The target is a bacterial protein containing a DUF2795 domain, and the binder is a nanobody. The site combines helical residues with neighbouring loops and a proline-rich stretch near the target's N-terminus. All structures and binding effects here are model predictions, so experiments might tell a different story.

Target: MPEFYPPEPESDKKYPFGTKAILSVFKETKFPITRQEILQNYGNKEVEYKTGETMKVSEIFGDTKVDKFNSPDDLVQVFHEKLSQQ

Starting nanobody, numbered sequentially rather than by an antibody scheme: QVQLQESGGGLVQPGGSLTLSCAASGYTISNFSQGWFRQAPGKENEGVAAIFNSGSIITYADSVKGRFTISRDNAKDTVYLRMNSLKPEDTAIYYCASWSWDLEDLYLYAYWGQGTQVTVSS

The predicted pose of the binder on its target:
């Protein structure tokens, strides 16, 4: 089940583990960016998606149907959808 | 001053329809992602539907797929949730939210409305 996680008022639950890690990988990225550019330029980078476990950017974005990413939110959503498949 | 105001809630019979609206002021919604969340008595808040700022990514909770449709009108800074085939389990307070991740400070900027009650009962 795909999930989306804006902060809730007065809630401890904000966003899945690894969300800031994926954003850090793309900190110097200019948007828009295509899936192909992501795979070519960032594909071997690793993201800790839970304690002690990593996933490559190529695993996160390799099989998504989203081809163009217009903002950091698009990256976060695809990452969260990938996590929901694990 | 950023504000989100929900409207359109109410009492409806099972099988009925409602359309919720969320009017935004103090910012331009096209630069943000928007979504609807709900909280039923005794349950945790859950995501219902979201439309991300590109408009090409739309997500629904499994429990509402095929029945609910999220849309937005950027010219009116308004987000909608069209709810068809309503069931008693859809009874909840529905909240509109708007958010955007900022890469420079790795921070999620988010705004929430005050909620609108939807009650589905015979």
């Amino acid at each position: 089940m795909p999930e989306f996680y804006p902060p809730e008022p007065e809630s401890d639950k904000k966003y899945p583990f690894g969300t800031k890690a994926i954003l850090s990988v793309f900190k110097e990225t200019k948007f828009p960016i295509t899936r192909q550019e992501i795979l070519q330029n960032y594909g071997n980078k690793e993201v800790e998606y839970k304690t002690g476990e990593t996933m490559k950017v190529s695993e996160i974005f390799g099989d998504t149907k989203v081809d163009k990413f217009n903002s950091p939110d698009d990256l976060v959503q695809v990452f969260h959808e990938k996590l929901s498949q694990q | 001053q950023v504000q989100l105001q929900e409207s359109g809630g109410g009492l409806v019979q099972p099988g009925g329809s409602l359309t919720l609206s969320c009017a935004a002021s103090g910012y331009t919604i096209s630069n943000f992602s928007q979504g609807w969340f709900r909280q039923a008595p005794g349950k945790e808040n859950e995501g219902v539907a979201a439309i991300f700022n590109s408009g090409s990514i739309i997500t629904y909770a499994d429990s509402v797929k095929g029945r609910f449709t999220i849309s937005r009108d950027n010219a009116k800074d308004t987000v909608y949730l069209r709810m068809n085939s309503l069931k008693p389990e859809d009874t909840a307070i529905y909240y509109c939210a708007s958010w955007s991740w900022d890469l420079e400070d790795l921070y999620l900027y988010a705004y929430w409305g005050q909620g609108t009650q939807v009650t589905v009962s015979s």

At the outset, CDR3 rests W101 against target Y15, T19, K20, L23, D73 and V76, with L103 and L106 alongside. CDR2 faces the target's N70–Q77 stretch, while framework F37 and W112 meet its N-terminal segment. Each round changes the reference, the best design so far.

Round 1 makes L103I/L108D, predicted to rank far below the reference. In CDR3, L103 sits against target L23, F31 and P72, and L108 against P7. The variant has no reliable pose. Either earlier branching at 103 or a charge beside the proline could be responsible.

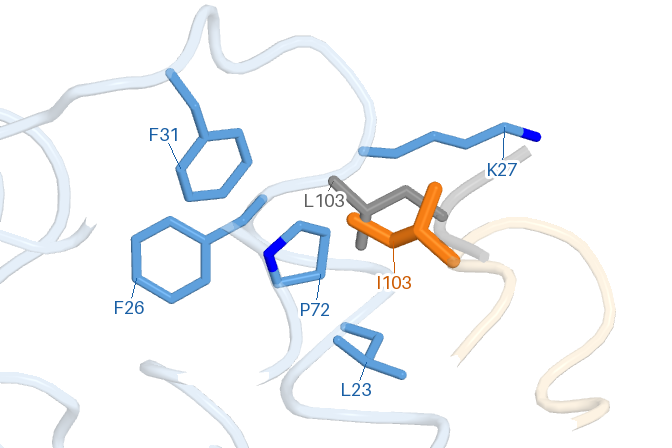
L103I near target L23, F31 and P72, with the old side chain gray, the new one orange and target residues blue. Only one of the repeated predictions is pictured each time, with dashes for its possible hydrogen bonds; the text follows the consensus of the predictions, so the two can differ.

In round 2, N53K/L108F brings a steep decline in predicted affinity. The changes replace a CDR2 hydrogen-bond partner of target S71 and enlarge the leucine lying on target P7. Without a trustworthy pose, the two effects cannot be separated.

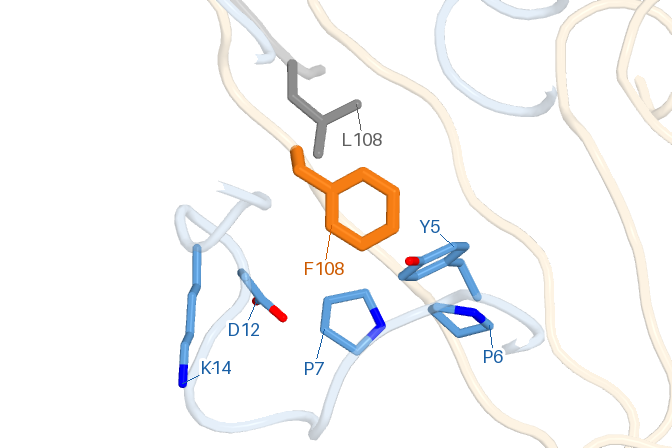
L108F beside target Y5, P6 and P7.

Round 3's S100H/L106W variant is expected to bind worse. Binder S100 only grazes target D73, whereas L106 leans on target L23. Both replacements add rings that might crowd CDR3, though the pose is too uncertain to tell.

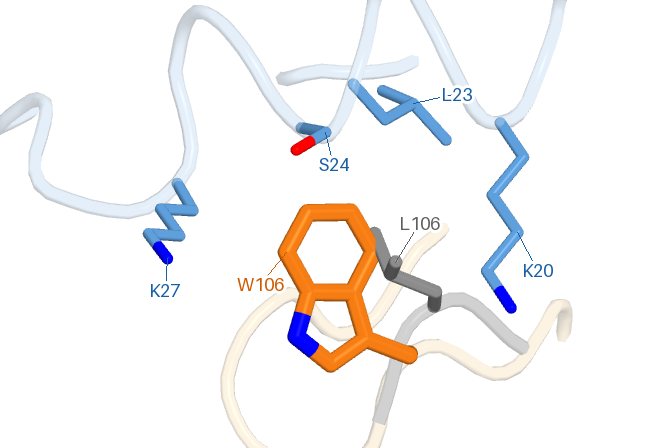
L106W with target K20, L23, S24 and K27.

S33E/A50Q/I57Y, in round 4, performs worse than the reference in the model, and no dependable pose emerges. CDR1's S33 hydrogen-bonds to target D73, so glutamate may introduce repulsion. But both CDR2 changes also add bulk, at 50 against target F4 and at 57 against V66 and D74.

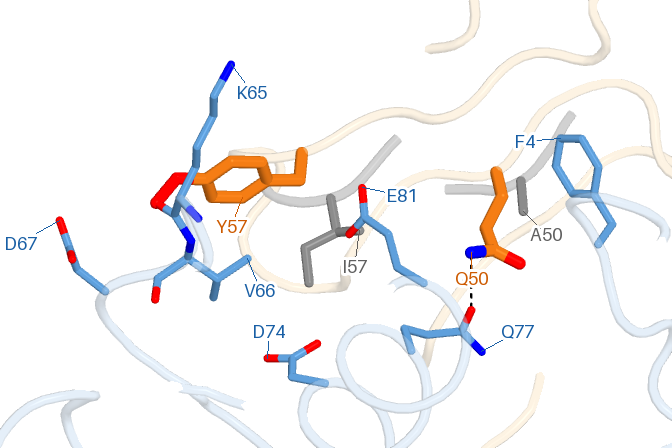
I57Y and A50Q with target F4, V66, D74 and Q77.

Round 5 brings N53H/S54Q, which ranks above the reference for predicted binding. H53 rests against target S71 where asparagine made a hydrogen bond, and Q54 barely reaches target N70, which serine contacted. Meanwhile binder S56 settles against N70 and hydrogen-bonds to target D74, while binder T59 loses its bond to target Q77. The benefit may come from reseating CDR2. Both changes are carried forward.

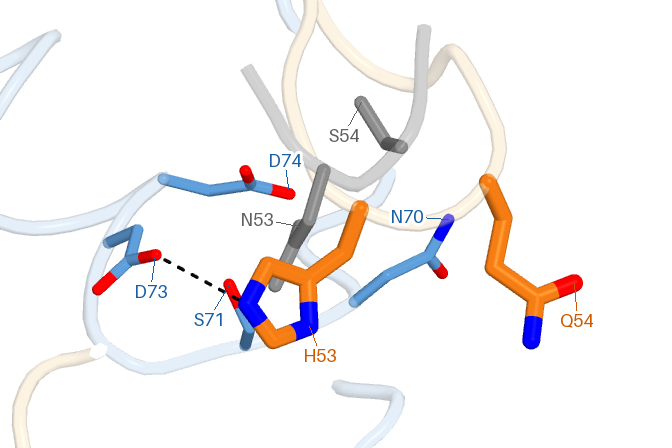
N53H and S54Q near target N70, S71, D73 and D74.

With S56N in round 6, predicted affinity declines. Asparagine hydrogen-bonds to the backbone of target K68 but gives up serine's contacts with N70 and D74. In this pose, the short hydroxyl seems the better fit.

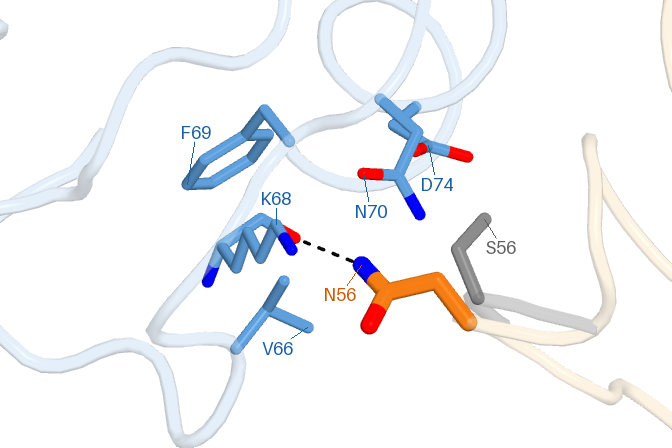
S56N with target K68, N70 and D74.

Round 7's A50G is expected to bind less well. Alanine's methyl sits against target F4, which glycine hardly touches. Binder W112 picks up target P9, apparently too little to offset the lost packing or a more flexible backbone.

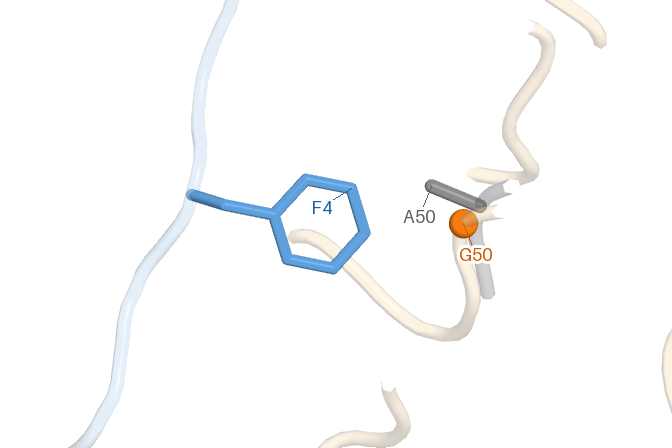
A50G beside target F4.

In round 8, L103N/A110N performs far worse in the prediction and has no convincing pose. Binder L103 now contacts target L23, K27, F31 and P72, while A110 merely brushes P7 and P9. An amide is a poor match for leucine's largely hydrophobic surroundings, although A110N may contribute.

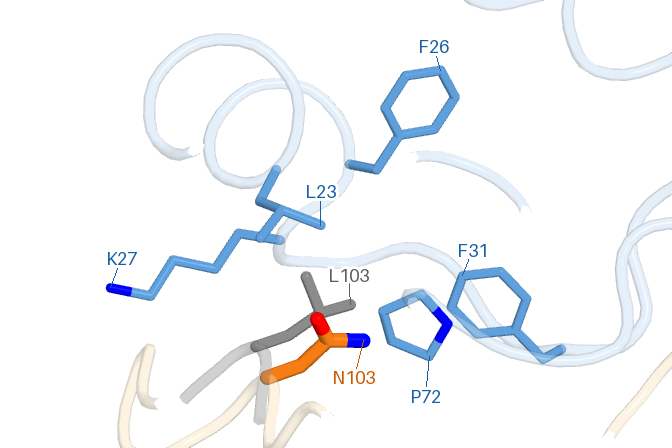
L103N laid onto the reference pose, with target L23, K27, F31 and P72.

Round 9 makes L103Y alone, and its predicted binding ranks far below the reference. No firm pose replaces leucine's contacts. Together with the isoleucine and asparagine variants, this suggests that the patch selects for leucine's shape as well as its hydrophobicity.

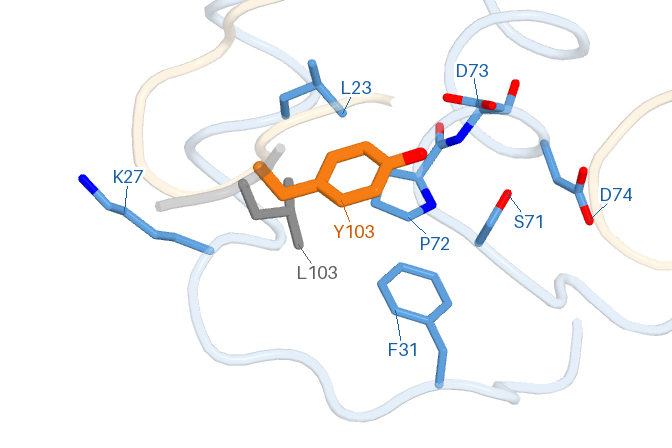
L103Y overlaid on the reference pose, near target L23, F31, P72 and D73.

For A50K/F52T in round 10, predicted affinity is about unchanged. K50 keeps the contact with target F4 and adds a hydrogen bond to Q77. T52 gives up phenylalanine's contact with target D73, retains Q77 and hydrogen-bonds to D74. Elsewhere, binder H53 gains target N70 as S56 loses it, and W99 gains a bond to target D73 as W101's backbone loses one. The exchanges seem to cancel, and the reference stays.

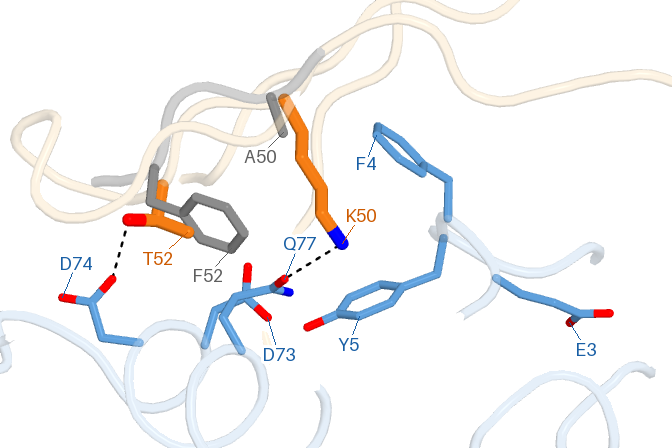
F52T and A50K with target F4, D73, D74 and Q77.

Round 11's A97K variant is predicted to bind worse. At the base of CDR3, alanine has no steady target contact, whereas lysine hydrogen-bonds to the backbone of target P7 and E8. Binder T59 and W112 also gain contacts, so the contacts do not explain the decline.

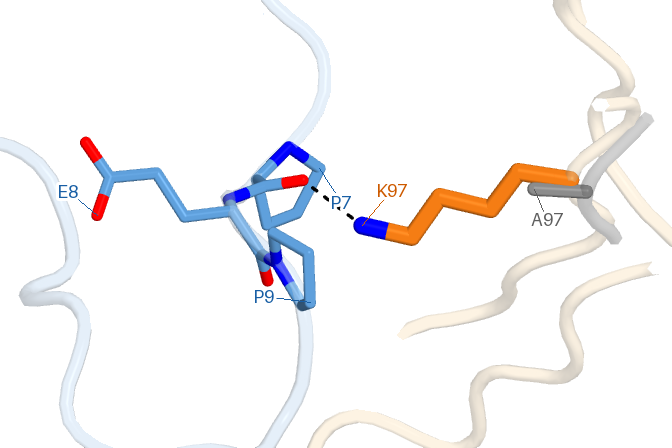
A97K beside target P7, E8 and P9.

F52W, in round 12, is modelled as performing far worse than the reference. Phenylalanine lies against target D73 and Q77, and the tryptophan variant has no settled pose. Since threonine was tolerated alongside A50K, the larger ring may simply lack room.

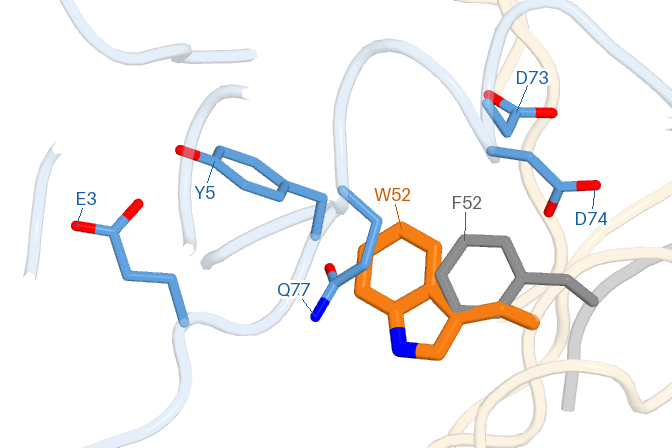
F52W with target D73, D74 and Q77.

Round 13 pairs W99Y/A110F, which ranks far lower for predicted binding. W99 only skims target Y5 and D73, and A110 skims P7 and P9. Such light contacts do not account for the loss of a credible pose, so these residues may help shape CDR3.

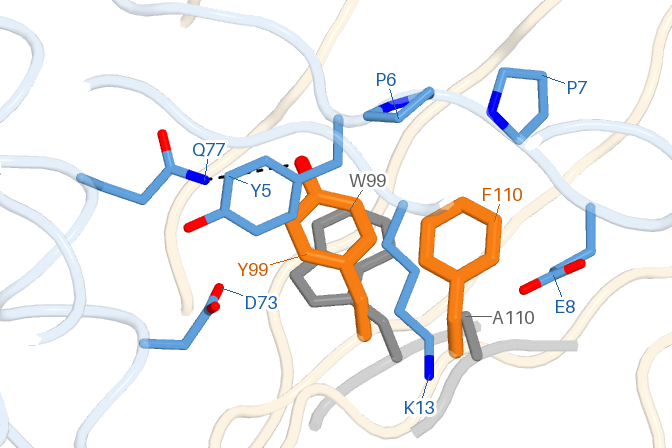
W99Y and A110F near target Y5, P7 and D73.

In round 14, S56D/T59V/Y107M lowers predicted affinity. D56 hydrogen-bonds to target N70 but loses serine's bond to D74. V59 keeps target F4 and adds Q77, which binder I57 releases. In CDR3, M107 trades a glancing contact with target P9 for one with K20. Losing the D74 bond echoes S56N, but no change is isolated here.

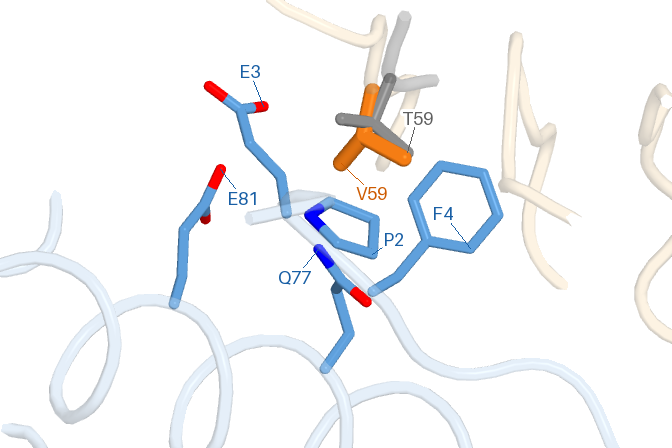
T59V with target F4, Q77 and E81.

Round 15's S100R is expected to bind better, and it is carried forward. Like serine, arginine scarcely touches target D73, so no direct salt bridge explains the gain. Binder W99 now meets target P7 and W112 hydrogen-bonds to its backbone, although binder D62 approaches the like-charged target E3. Longer-range attraction to D73 or a repositioned CDR3 could be helping.

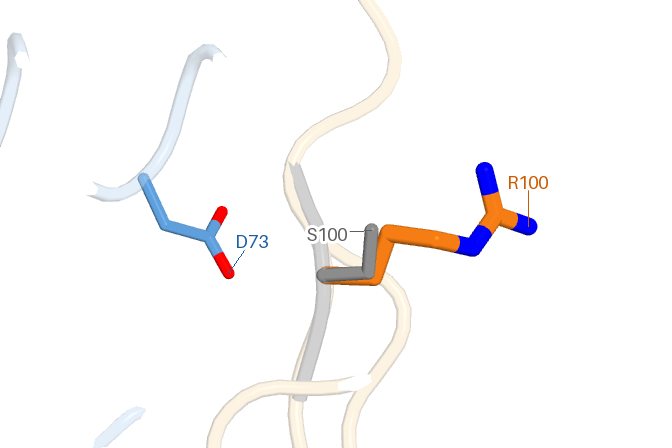
S100R beside target D73.

S33K/F52L/S56T, in round 16, performs far worse in the model and leaves no reliable pose. It alters S33's hydrogen bond to target D73, F52's packing on D73 and Q77, and S56's contacts with N70 and D74 all at once. A lysine near the acidic patch is evidently not enough to carry this combination.

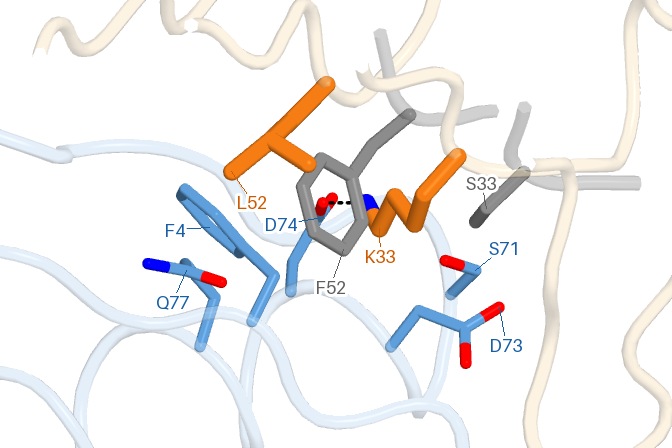
S33K and F52L with target D73, D74 and Q77.

Round 17 makes F52S/S56D/D105T, which ranks above the reference for predicted binding and is kept. S52 only brushes target D74 and Q77, D56 sits close to the like-charged D74, and T105 in CDR3 has no steady contact, just as aspartate had none. The pose, however, shifts. Target Q77 gains hydrogen bonds from binder T59 and through the backbone at A50 and I57, while S33 releases target D73 and F37 releases Y5 and P6. Removing the ring at 52 may let CDR2 close on Q77, but none of the three changes can be credited alone.

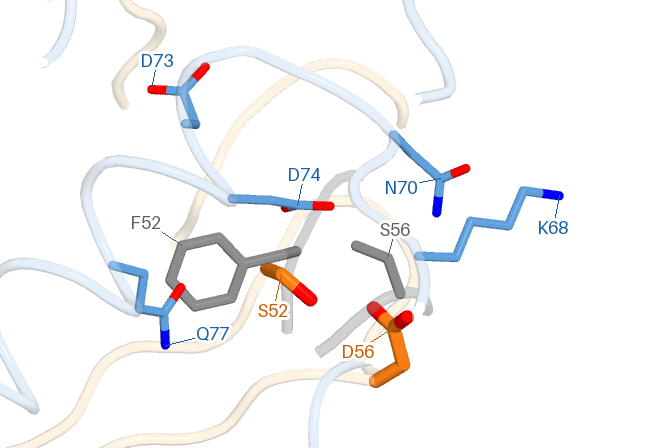
F52S and S56D with target N70, D73, D74 and Q77.

The best design overall therefore carries F52S/N53H/S54Q/S56D/S100R/D105T. It is predicted to bind far better than the start, with a confidently modelled interface.

Final nanobody: QVQLQESGGGLVQPGGSLTLSCAASGYTISNFSQGWFRQAPGKENEGVAAISHQGDIITYADSVKGRFTISRDNAKDTVYLRMNSLKPEDTAIYYCASWRWDLETLYLYAYWGQGTQVTVSS

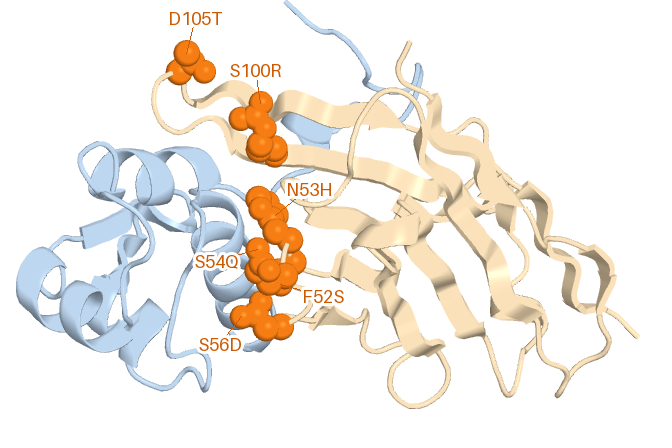
The final complex, with the target pale blue, the binder pale orange and side chains that differ from the start as orange spheres.

For this target, the predictions favor a hydrophobic CDR3 anchor beside a more polar CDR2. Binder W101, never varied, spreads its ring across the surface around target Y15, L23 and V76 and bonds through its backbone to D73. Position 103 wants leucine against target L23, F26, K27, F31 and P72, flanked by L106 on L23 and E104's backbone bond to K27. Arginine is favored at 100. Framework W112 covers target F4, Y5 and P6.

In CDR2, the favored arrangement has H53 bonding to target D73, Q54 against N70, I57 across V66, D74 and Q77, and a small residue at 52, with T59 and the backbone engaging Q77. Position 56 depends on context, as aspartate appears in both a weaker and a stronger predicted combination. The predictions argue against tryptophan at 52, tyrosine at 103, glycine at 50, asparagine at 56 and lysine at 97, and the last shows that added hydrogen bonds need not make a better design.